The target is a nucleotidyl transferase of the AbiEii/AbiGii toxin family, from Rothia.

Its sequence is: MASSDRIRDLRFQQEVTRLLLEQLQKPGFVLTGSGALREHGLIDRPTEDVDLFTEMSSAQDFGPATERAVAMLRDAGYDVDINRDFPAYKALGVSRGGQRLEVDFGIDYRGHQPVRMAIGRVLAVEDAVGSKVSALYSRGYPRDFLDVDAIRRSGRFTDEDLLEAGRAQDPSLDRRAFGELLMDVRKIRYGEVAPYGVTEDEFEEIRERMIAWGKVLSG

The binder is a 124-residue nanobody, with the starting sequence: QVQLQESGGGLVQTGGSLRLSCKASGRSFEMLIIAWSRQAPGKQREFVASIIVAIDFTYYSGSVKGRFTVSRDNAKETVYLQMNDLKPEDSAVYYCAAYLLGRYSGPGEEDIYWGRGTQVTVSS

Co-folded model of the target and the binder:
């Protein structure tokens, strides 16, 4: 991908995100997921999706607020496809001028007050980290291993901090079960993570760190 | 993984009542959004009702609001659909589905777990 294309894609993503966060401020939506981790400086890999979630106490506002957001985007000249529409989750395909973006709306646990950043309100770092640890535990995607490794290497969280943050999001998170799951990193092929910009040597180091952590948790 | 098992379907006369159960196993019950949908022969599956388990927050389609009630029993890890004042048009296979709070970071259909369904037949 040429450097100017990546910059254009990032600007489109930020433009749409900023508009949506402003529109959705009152119903309590904030930037979550990998976007939040990136705003906190914990990951720097490219992302193609924007996650905008509100808290459980705003569940009644979710439907009307996301419907107004779709209408606002269409009025502003974006093409909007509603790809998924469930009682606490909506996924949009947003496009204009050859640029496209997936936007996910949802509801999740929120244990800390969001923080205001240049893009808008962003999930508190503790909640963003806990959500990622919980995602690694529940689904084990290759990118989740990369993200949790990056968070660990940041030095901003101890391993026990990560387990506690994940358990706040998913009370079923069991230390031994999580350790056994971390061993699944052995099943991930380099080709599955190469698009995220890691080298083969870097991924081998990540694999070794995850296996070592898995042994401590399951031993 | 979440496994779902529906029960409680059957034959009932118009104006009657049934209670469906959806037992969830495998992952923390409090993490789930559980939804009921139904599918009549020759029709698309349609939403009926749902619950955000952690906060006991329910949603209903317009066609069932006021007649159907969703509830939970956390100890049994079960969600119920109480169906009152049943009509012939309520006849369908009823499915429960589940997805985890905060788990949708992309378009993964594999993140939705479905039960096998239970038949409800409302006779005139």
């Amino acid at each position: 991908m040429a450097s100017s294309d990546r910059i254009r894609d990032l600007r489109f993503q930020q433009e749409v995100t900023r508009l949506l966060l402003e529109q959705l401020q009152k119903p309590g939506f904030v930037l979550t997921g990998s976007g939040a981790l990136r705003e906190h400086g914990l990951i720097d890999r490219p992302t193609e999706d924007v996650d905008l979630f509100t808290e459980m106490s705003s569940a009644q506002d979710f439907g009307p607020a996301t419907e107004r957001a779709v209408a606002m985007l269409r009025d502003a000249g974006y093409d909007v496809d509603i790809n998924r529409d469930f009682p606490a989750y909506k996924a949009l395909g947003v496009s204009r001028g050859g640029q496209r973006l997936e936007v996910d709306f949802g509801i999740d646990y929120r244990g800390h007050q969001p923080v205001r950043m240049a893009i808008g309100r962003v999930l508190a770092v503790e909640d963003a980290v806990g959500s990622k640890v919980s995602a690694l535990y529940s689904r084990g995607y290759p990118r989740d291993f990369l993200d949790v490794d990056a968070i660990r290497r940041s030095g901003r969280f101890t391993d026990e901090d990560l387990l506690e943050a994940g358990r706040a999001q998913d009370p079923s998170l069991d230390r031994r079960a999580f350790g056994e799951l971390l061993m699944d990193v052995r099943k991930i092929r380099y080709g599955e993570v190469a698009p995220y910009g890691v080298t083969e040597d870097e991924f081998e180091e990540i694999r070794e760190r995850m296996i070592a952590w898995g042994k401590v948790l399951s031993g | 993984q979440v496994q779902l098992q529906e029960s409680g379907g059957g034959l009932v006369q118009t104006g009657g009542s049934l209670r469906l159960s959806c037992k969830a196993s495998g992952r923390s019950f409090e993490m789930l959004i559980i939804a009921w949908s139904r599918q009549a022969p020759g029709k698309q599956r349609e939403f009926v009702a749902s619950i955000i388990v952690a906060i006991d927050f329910t949603y209903y389609s317009g066609s069932v609001k006021g007649r159907f009630t969703v509830s939970r029993d956390n100890a049994k890890e079960t969600v119920y659909l109480q169906m009152n004042d049943l009509k012939p048009e309520d006849s369908a296979v009823y499915y429960c589905a589940a997805y985890l709070l905060g788990r949708y970071s992309g378009p993964g259909e594999e993140d939705i777990y479905w039960g096998r369904g239970t038949q409800v037949t409302v006779s005139s």

The target site combines hydrophobic surfaces around Met56, Ile107, Phe86, Pro87 and Tyr89 with a polar region that includes Ser134, Ser138, Arg139 and Asp170. The nanobody engages it mainly through CDR3. Numbering is sequential along each chain and follows no antibody scheme. All structures and binding effects described here are computed, and none is measured in the laboratory.

The first variant introduces G102H and G106Y into CDR3. Gly102 lies lightly against target Phe53, Ile107, Asp108 and Ser131, while the Gly106 backbone hydrogen-bonds to target Tyr89. This variant is predicted to bind less tightly than the starting design. Tyr106 packs against target Arg84 and Tyr89, but the backbone bond is gone, and binder Arg103 loses its bond to target Ser134. Bulky side chains probably distort the loop, although neither can be singled out.

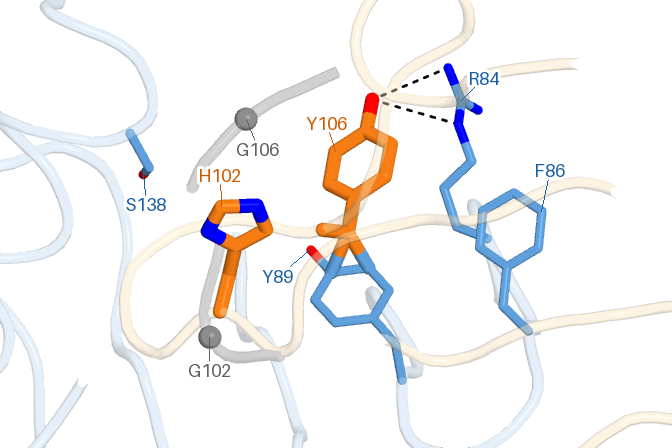
G102H and G106Y near target Arg84, Phe86 and Tyr89, with the old binder laid onto the new pose (old side chains gray, new ones orange, target residues blue). These views use one predicted model apiece and draw its polar contacts as dashes; some don't hold up in repeat predictions, and the text doesn't count them.

Y59F and D111E alter a CDR2 tyrosine bonded to the backbone of target Ala59 and a CDR3 aspartate that grazes target Tyr141. Interaction with the target is expected to be essentially unaffected, so the starting design remains the current lead. Phe59, lacking the hydroxyl, makes no lasting contact, whereas Glu111 forms a salt bridge with target Arg139. The loss and gain may cancel.

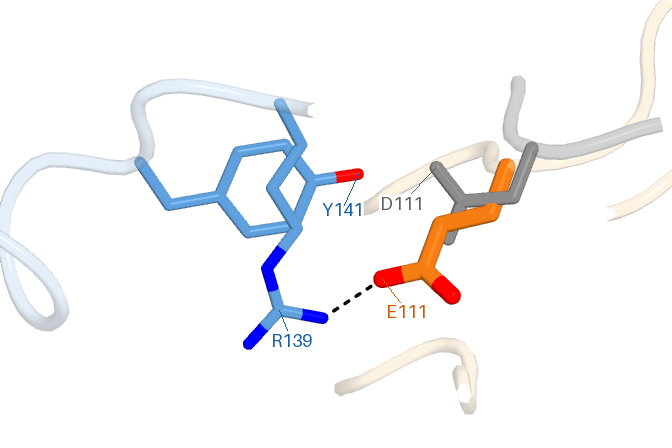
D111E beside target Arg139 and Tyr141.

M31R replaces a CDR1 methionine resting on target Gln169 and Asp170, and E109D shortens a CDR3 glutamate near target Arg84. With both present, the binder's modelled grip stays about the same. Arg31 and Asp109 form salt bridges with target Asp108 and Arg84, respectively, while binder Tyr99 leaves target Phe86. The new ion pairs may barely repay the cost of desolvating their charges.

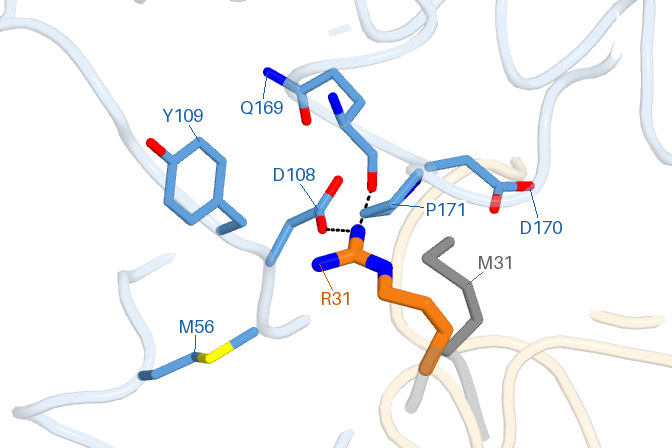
M31R among target Asp108, Gln169, Asp170 and Pro171.

S50D changes a CDR2 serine lying against target Pro87, and G106M replaces the glycine bonded to target Tyr89. Together they give a predicted affinity that is roughly conserved. Asp50 still meets Pro87, and Met106 trades the backbone bond for packing against target Arg143 and Tyr196, apparently an even exchange.

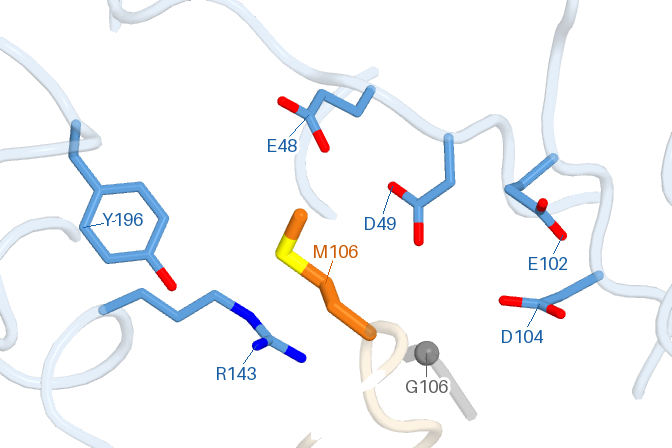
G106M near target Asp49, Asp104, Arg143 and Tyr196.

R27E reverses a CDR1 charge at the edge of target Tyr137 and Ser138, while F57I removes a CDR2 ring from target Ala59 and Gln60. The variant is predicted to bind far less tightly than the current lead. No reliable pose emerges, so contacts cannot show whether the charge, the ring or both are responsible.

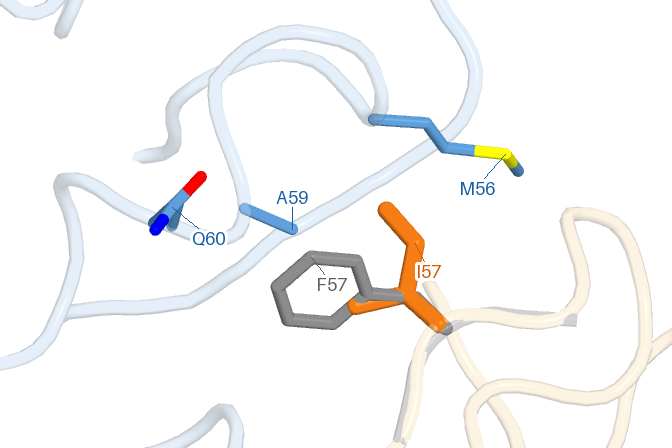
F57I near target Met56, Ala59 and Gln60, with the variant laid onto the earlier design's pose.

M31L and G102I revisit the methionine on target Gln169 and Asp170 and the glycine beside target Ile107 and Asp108. In the model, interaction with the target is disfavoured. Leu31 settles against target Asp170 and Pro171, but Ile102 finds little contact, and binder Arg103 again loses its bond to target Ser134. Both variants that enlarge residue 102 fare worse, suggesting that the loop needs glycine's small size or backbone freedom there.

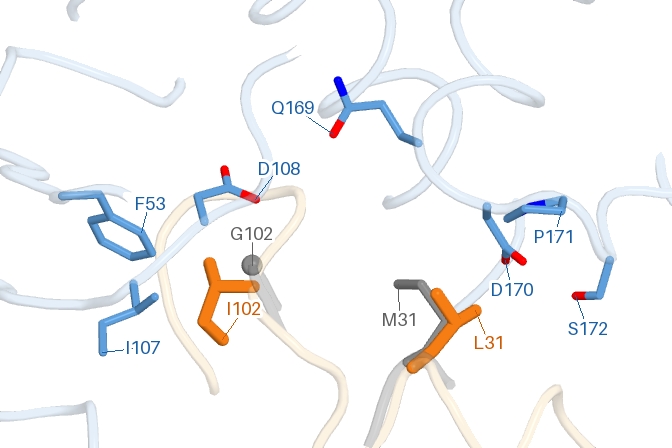
G102I and M31L near target Phe53, Ile107, Asp108, Asp170 and Pro171.

L101V shortens a CDR3 leucine that sits on target Met56 and Ile107, and Y104F removes the hydroxyl from a ring lying against target Tyr89. The binder's hold is expected to remain much as it was. Val101 keeps the leucine's partners, while Phe104 moves to target Gly33, Leu37, Ser131 and Lys132. This part of the loop seems able to adopt different placements of similar merit.

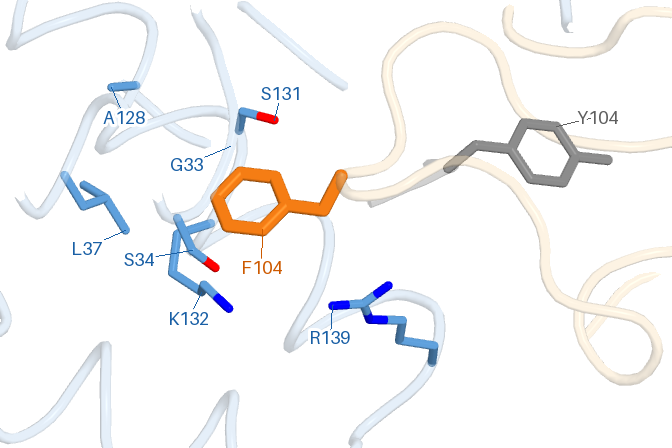
Y104F among target Gly33, Leu37, Ser131 and Lys132, with the old binder laid onto the new pose.

P107Y and G108W put aromatic residues where the Pro107 backbone bonds to target Arg84 and Gly108 brushes the same arginine. Computed affinity is about unchanged. Neither ring engages the target steadily, and binder Arg27 gains packing against target Ser138. The contacts do not clearly explain why losing the backbone bond is tolerated.

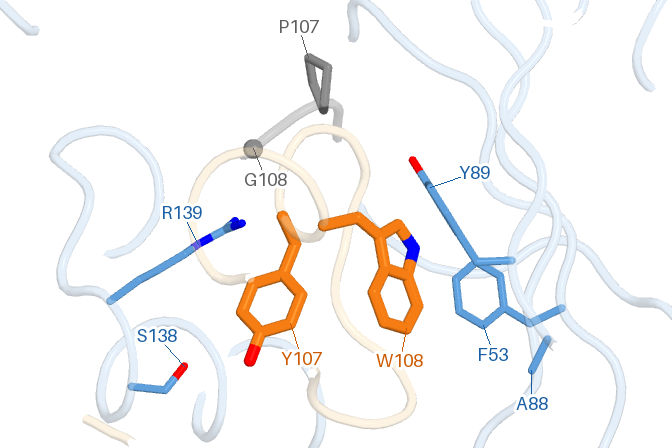
P107Y and G108W with target Phe53, Tyr89 and Arg139, the old binder laid onto the new pose.

M31F places a ring at the position facing target Gln169 and Asp170, and I52R replaces a CDR2 isoleucine loosely bordered by target Ala59, Ala88 and Ile107. Predicted binding is far weaker than that of the current lead, and the complex cannot be modelled with confidence. A long, charged side chain in nonpolar surroundings is a plausible cause, but Phe31 cannot be excluded.

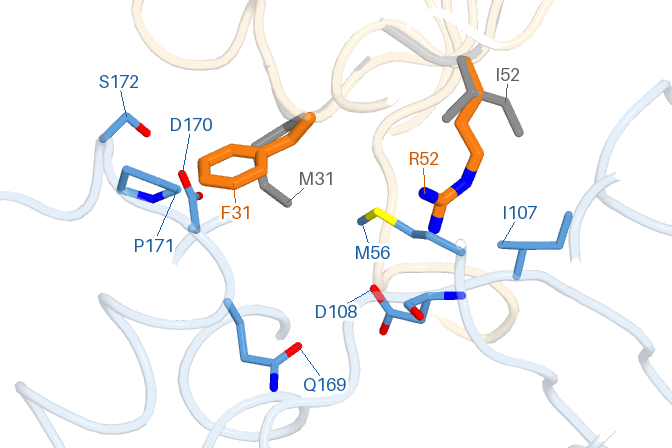
I52R and M31F near target Met56, Ile107, Gln169 and Asp170, with the variant laid onto the earlier design's pose.

I52L changes that same isoleucine conservatively, while R103G removes an arginine that bonds to target Ser134, leans on Ser138 and pairs with Asp170. The modelled interaction is largely unaffected. Leu52 and Gly103 make only glancing contacts, and binder Arg27 comes to rest on target Tyr137. Despite its partners, Arg103 appears to contribute little net benefit.

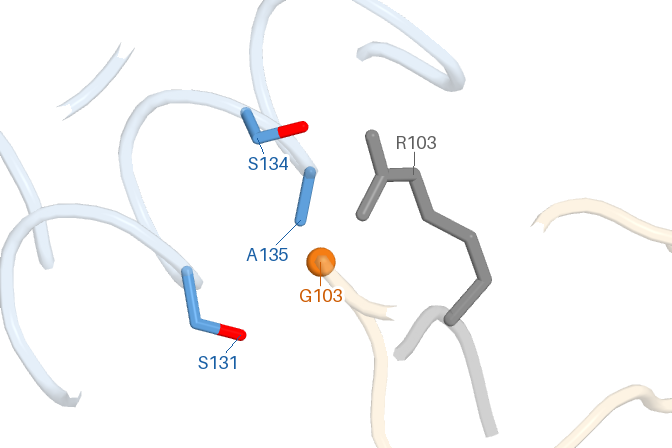
R103G near target Ser131, Ser134 and Ala135, with the old binder laid onto the new pose.

L100R replaces a CDR3 leucine that scarcely reaches target Ser138, and S105G removes a serine bonded to target Arg139. With both present, the binder's hold is predicted to tighten, and this variant becomes the current lead. Arg100 bonds to target Ser134 and forms a salt bridge with Asp170. The Gly105 backbone bonds to target Asp51, Tyr89 and Asp104, and binder Tyr104 gains packing against target Asp51 and Phe53. Arginine probably suits this polar region better than leucine, and glycine may let the backbone approach more closely, but their contributions are not separated.

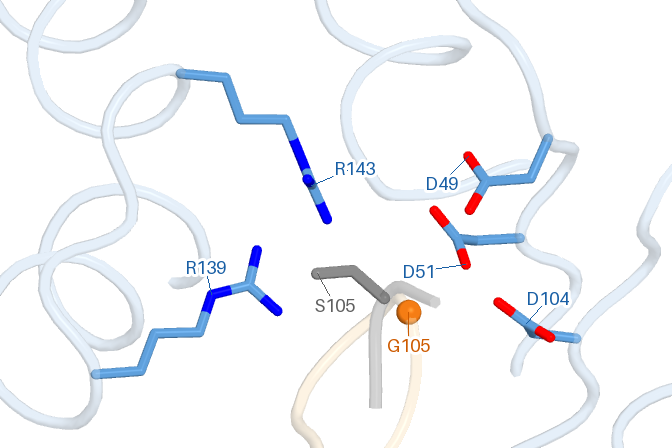
S105G among target Asp49, Asp51, Asp104, Arg139 and Arg143.

On this background, R103L replaces an arginine now bonded to target Ser134 and Ser138, and G108N replaces a glycine lying near target Arg84 and Tyr141. The pair improves predicted affinity and is carried forward into the current lead. Leu103 touches the target only lightly, while Asn108 bonds to target Tyr141. Binder Arg100 gains a bond to target Ser138, Tyr104 gains one to target Asp108, and the bond to target Tyr89 passes from Gly105 to Gly106. The benefit may come from the asparagine, from ending competition between arginines for the same serines, or from both.

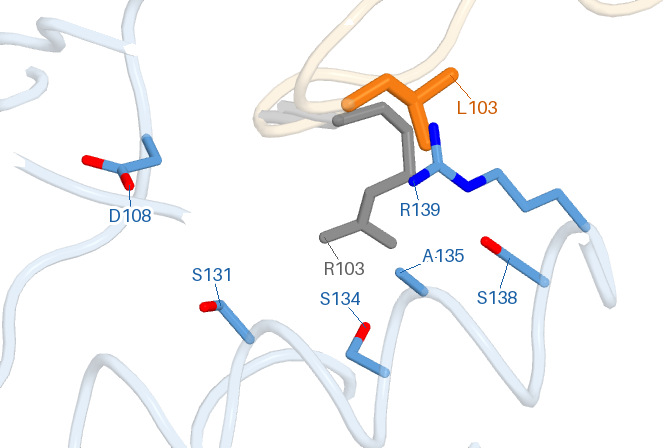
R103L near target Ser134, Ala135, Ser138 and Arg139.

Y99F alters a tyrosine that, in the current lead, bonds to the backbone of target Pro87. It is paired with P107G, which removes a ring resting on target Phe86 and Tyr89. The variant is expected to bind less tightly. Phe99 packs against Phe86 and Tyr89 without the hydrogen bond, and Gly107 keeps only the backbone bond to target Arg84. Binder Asn108 and Glu110 lose their bonds to target Tyr141. The missing hydroxyl and a more flexible loop could each contribute.

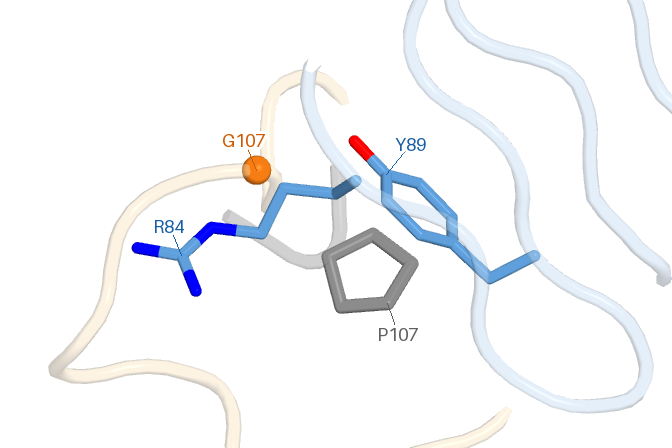
P107G beside target Arg84 and Tyr89, with the old binder laid onto the new pose.

M31R and Y99R place arginines where methionine meets target Gln169 and tyrosine bonds to target Pro87. The computed interaction is disfavoured. Arg31 bonds to the backbone of target Ala168 and Gln169, but Arg99 only skims Ala88 and Tyr89. Binder Leu101 leaves target Ile107, and Tyr104 loses its bond to target Asp108. Because M31R was tolerated earlier, Y99R is the likelier cause.

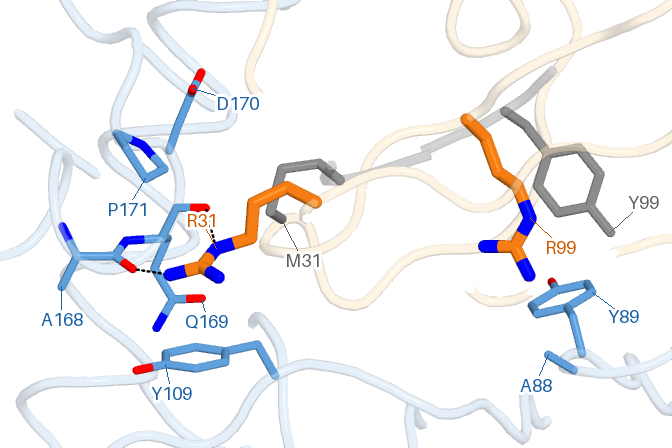
M31R and Y99R with target Ala88, Tyr89, Ala168, Gln169 and Pro171.

F57Y adds a hydroxyl to the ring on target Ala59 and Gln60, while Y99R again replaces the tyrosine bonded to target Pro87. The binder's hold is predicted to loosen greatly. Tyr57 keeps the ring's contacts and Arg99 lies against target Phe86, but binder Ile33 leaves Pro87, and Leu101 and Gly102 lose their packing and backbone bond, respectively, with target Ile107. Arginine at 99 again seems to unsettle its neighbours, though Tyr57 may add to the penalty.

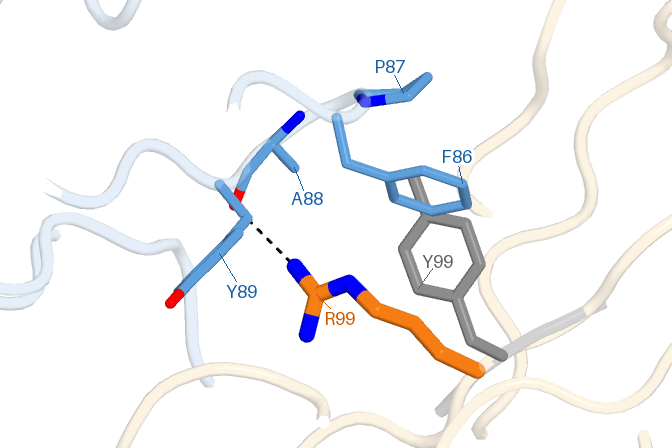
Y99R beside target Phe86, Pro87, Ala88 and Tyr89.

M31R, at the contact with target Gln169, is also combined with Y104Q. In the current lead, Tyr104 nestles among target Thr32, Gly33, Asp51 and Phe53 and bonds to Asp108 and Ser131. Predicted affinity is approximately conserved, and the current lead stands. Arg31 again bonds to the target backbone, while Gln104 keeps much of the packing and bonds to target Thr32 and Gly33. Glutamine may be an adequate polar replacement, or Arg31 may offset a loss.

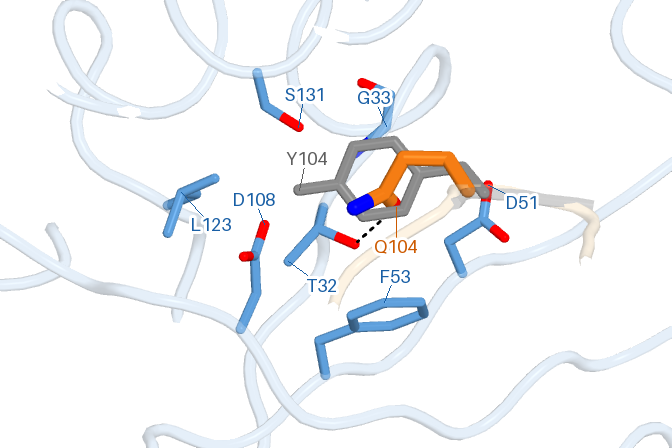
Y104Q among target Thr32, Gly33, Asp51, Phe53, Asp108 and Ser131.

The best design carries L100R, R103L, S105G and G108N, all in CDR3. It is predicted to bind far better than the starting nanobody, with a confidently modelled interface.

Its sequence is: QVQLQESGGGLVQTGGSLRLSCKASGRSFEMLIIAWSRQAPGKQREFVASIIVAIDFTYYSGSVKGRFTVSRDNAKETVYLQMNDLKPEDSAVYYCAAYRLGLYGGPNEEDIYWGRGTQVTVSS

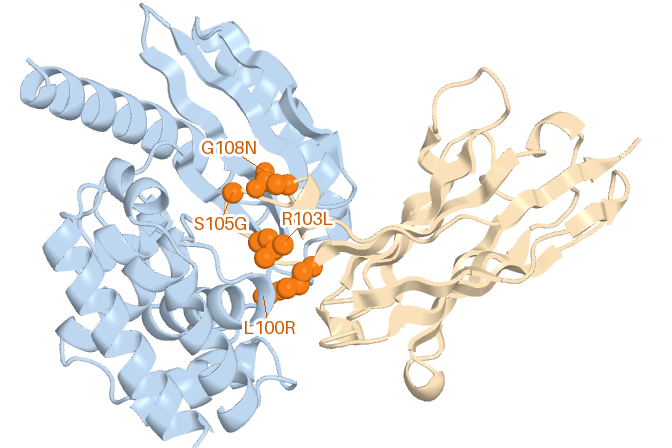
The whole final complex, with the target pale blue, the binder pale orange and side chains that differ from the start as orange spheres.

Against this target, the predictions favour a CDR3 that brings its backbone close to the surface and matches its side chains to the local polarity. On the polar side, binder Arg100 meets target Ser134 and Ser138, Asn108 meets target Tyr141, and position 103 needs no charge. Glycines at 102 and 105 make backbone bonds to target Ile107 and to Asp51 and Asp104, respectively. Position 104 suits a side chain that both packs and hydrogen-bonds, such as tyrosine or perhaps glutamine. On the hydrophobic side, the models favour keeping binder Tyr99 and Pro107 at the target's Phe86 to Tyr89 segment, Leu101 on target Met56 and Ile107, and Phe57 on target Ala59 and Gln60.

The predictions argue against bulk at binder position 102 and arginine at 99, and against the pairs R27E with F57I, M31F with I52R, and Y99F with P107G. Added salt bridges do not in themselves ensure better predicted binding. Since every variant changes two residues, these preferences for individual positions remain inferences.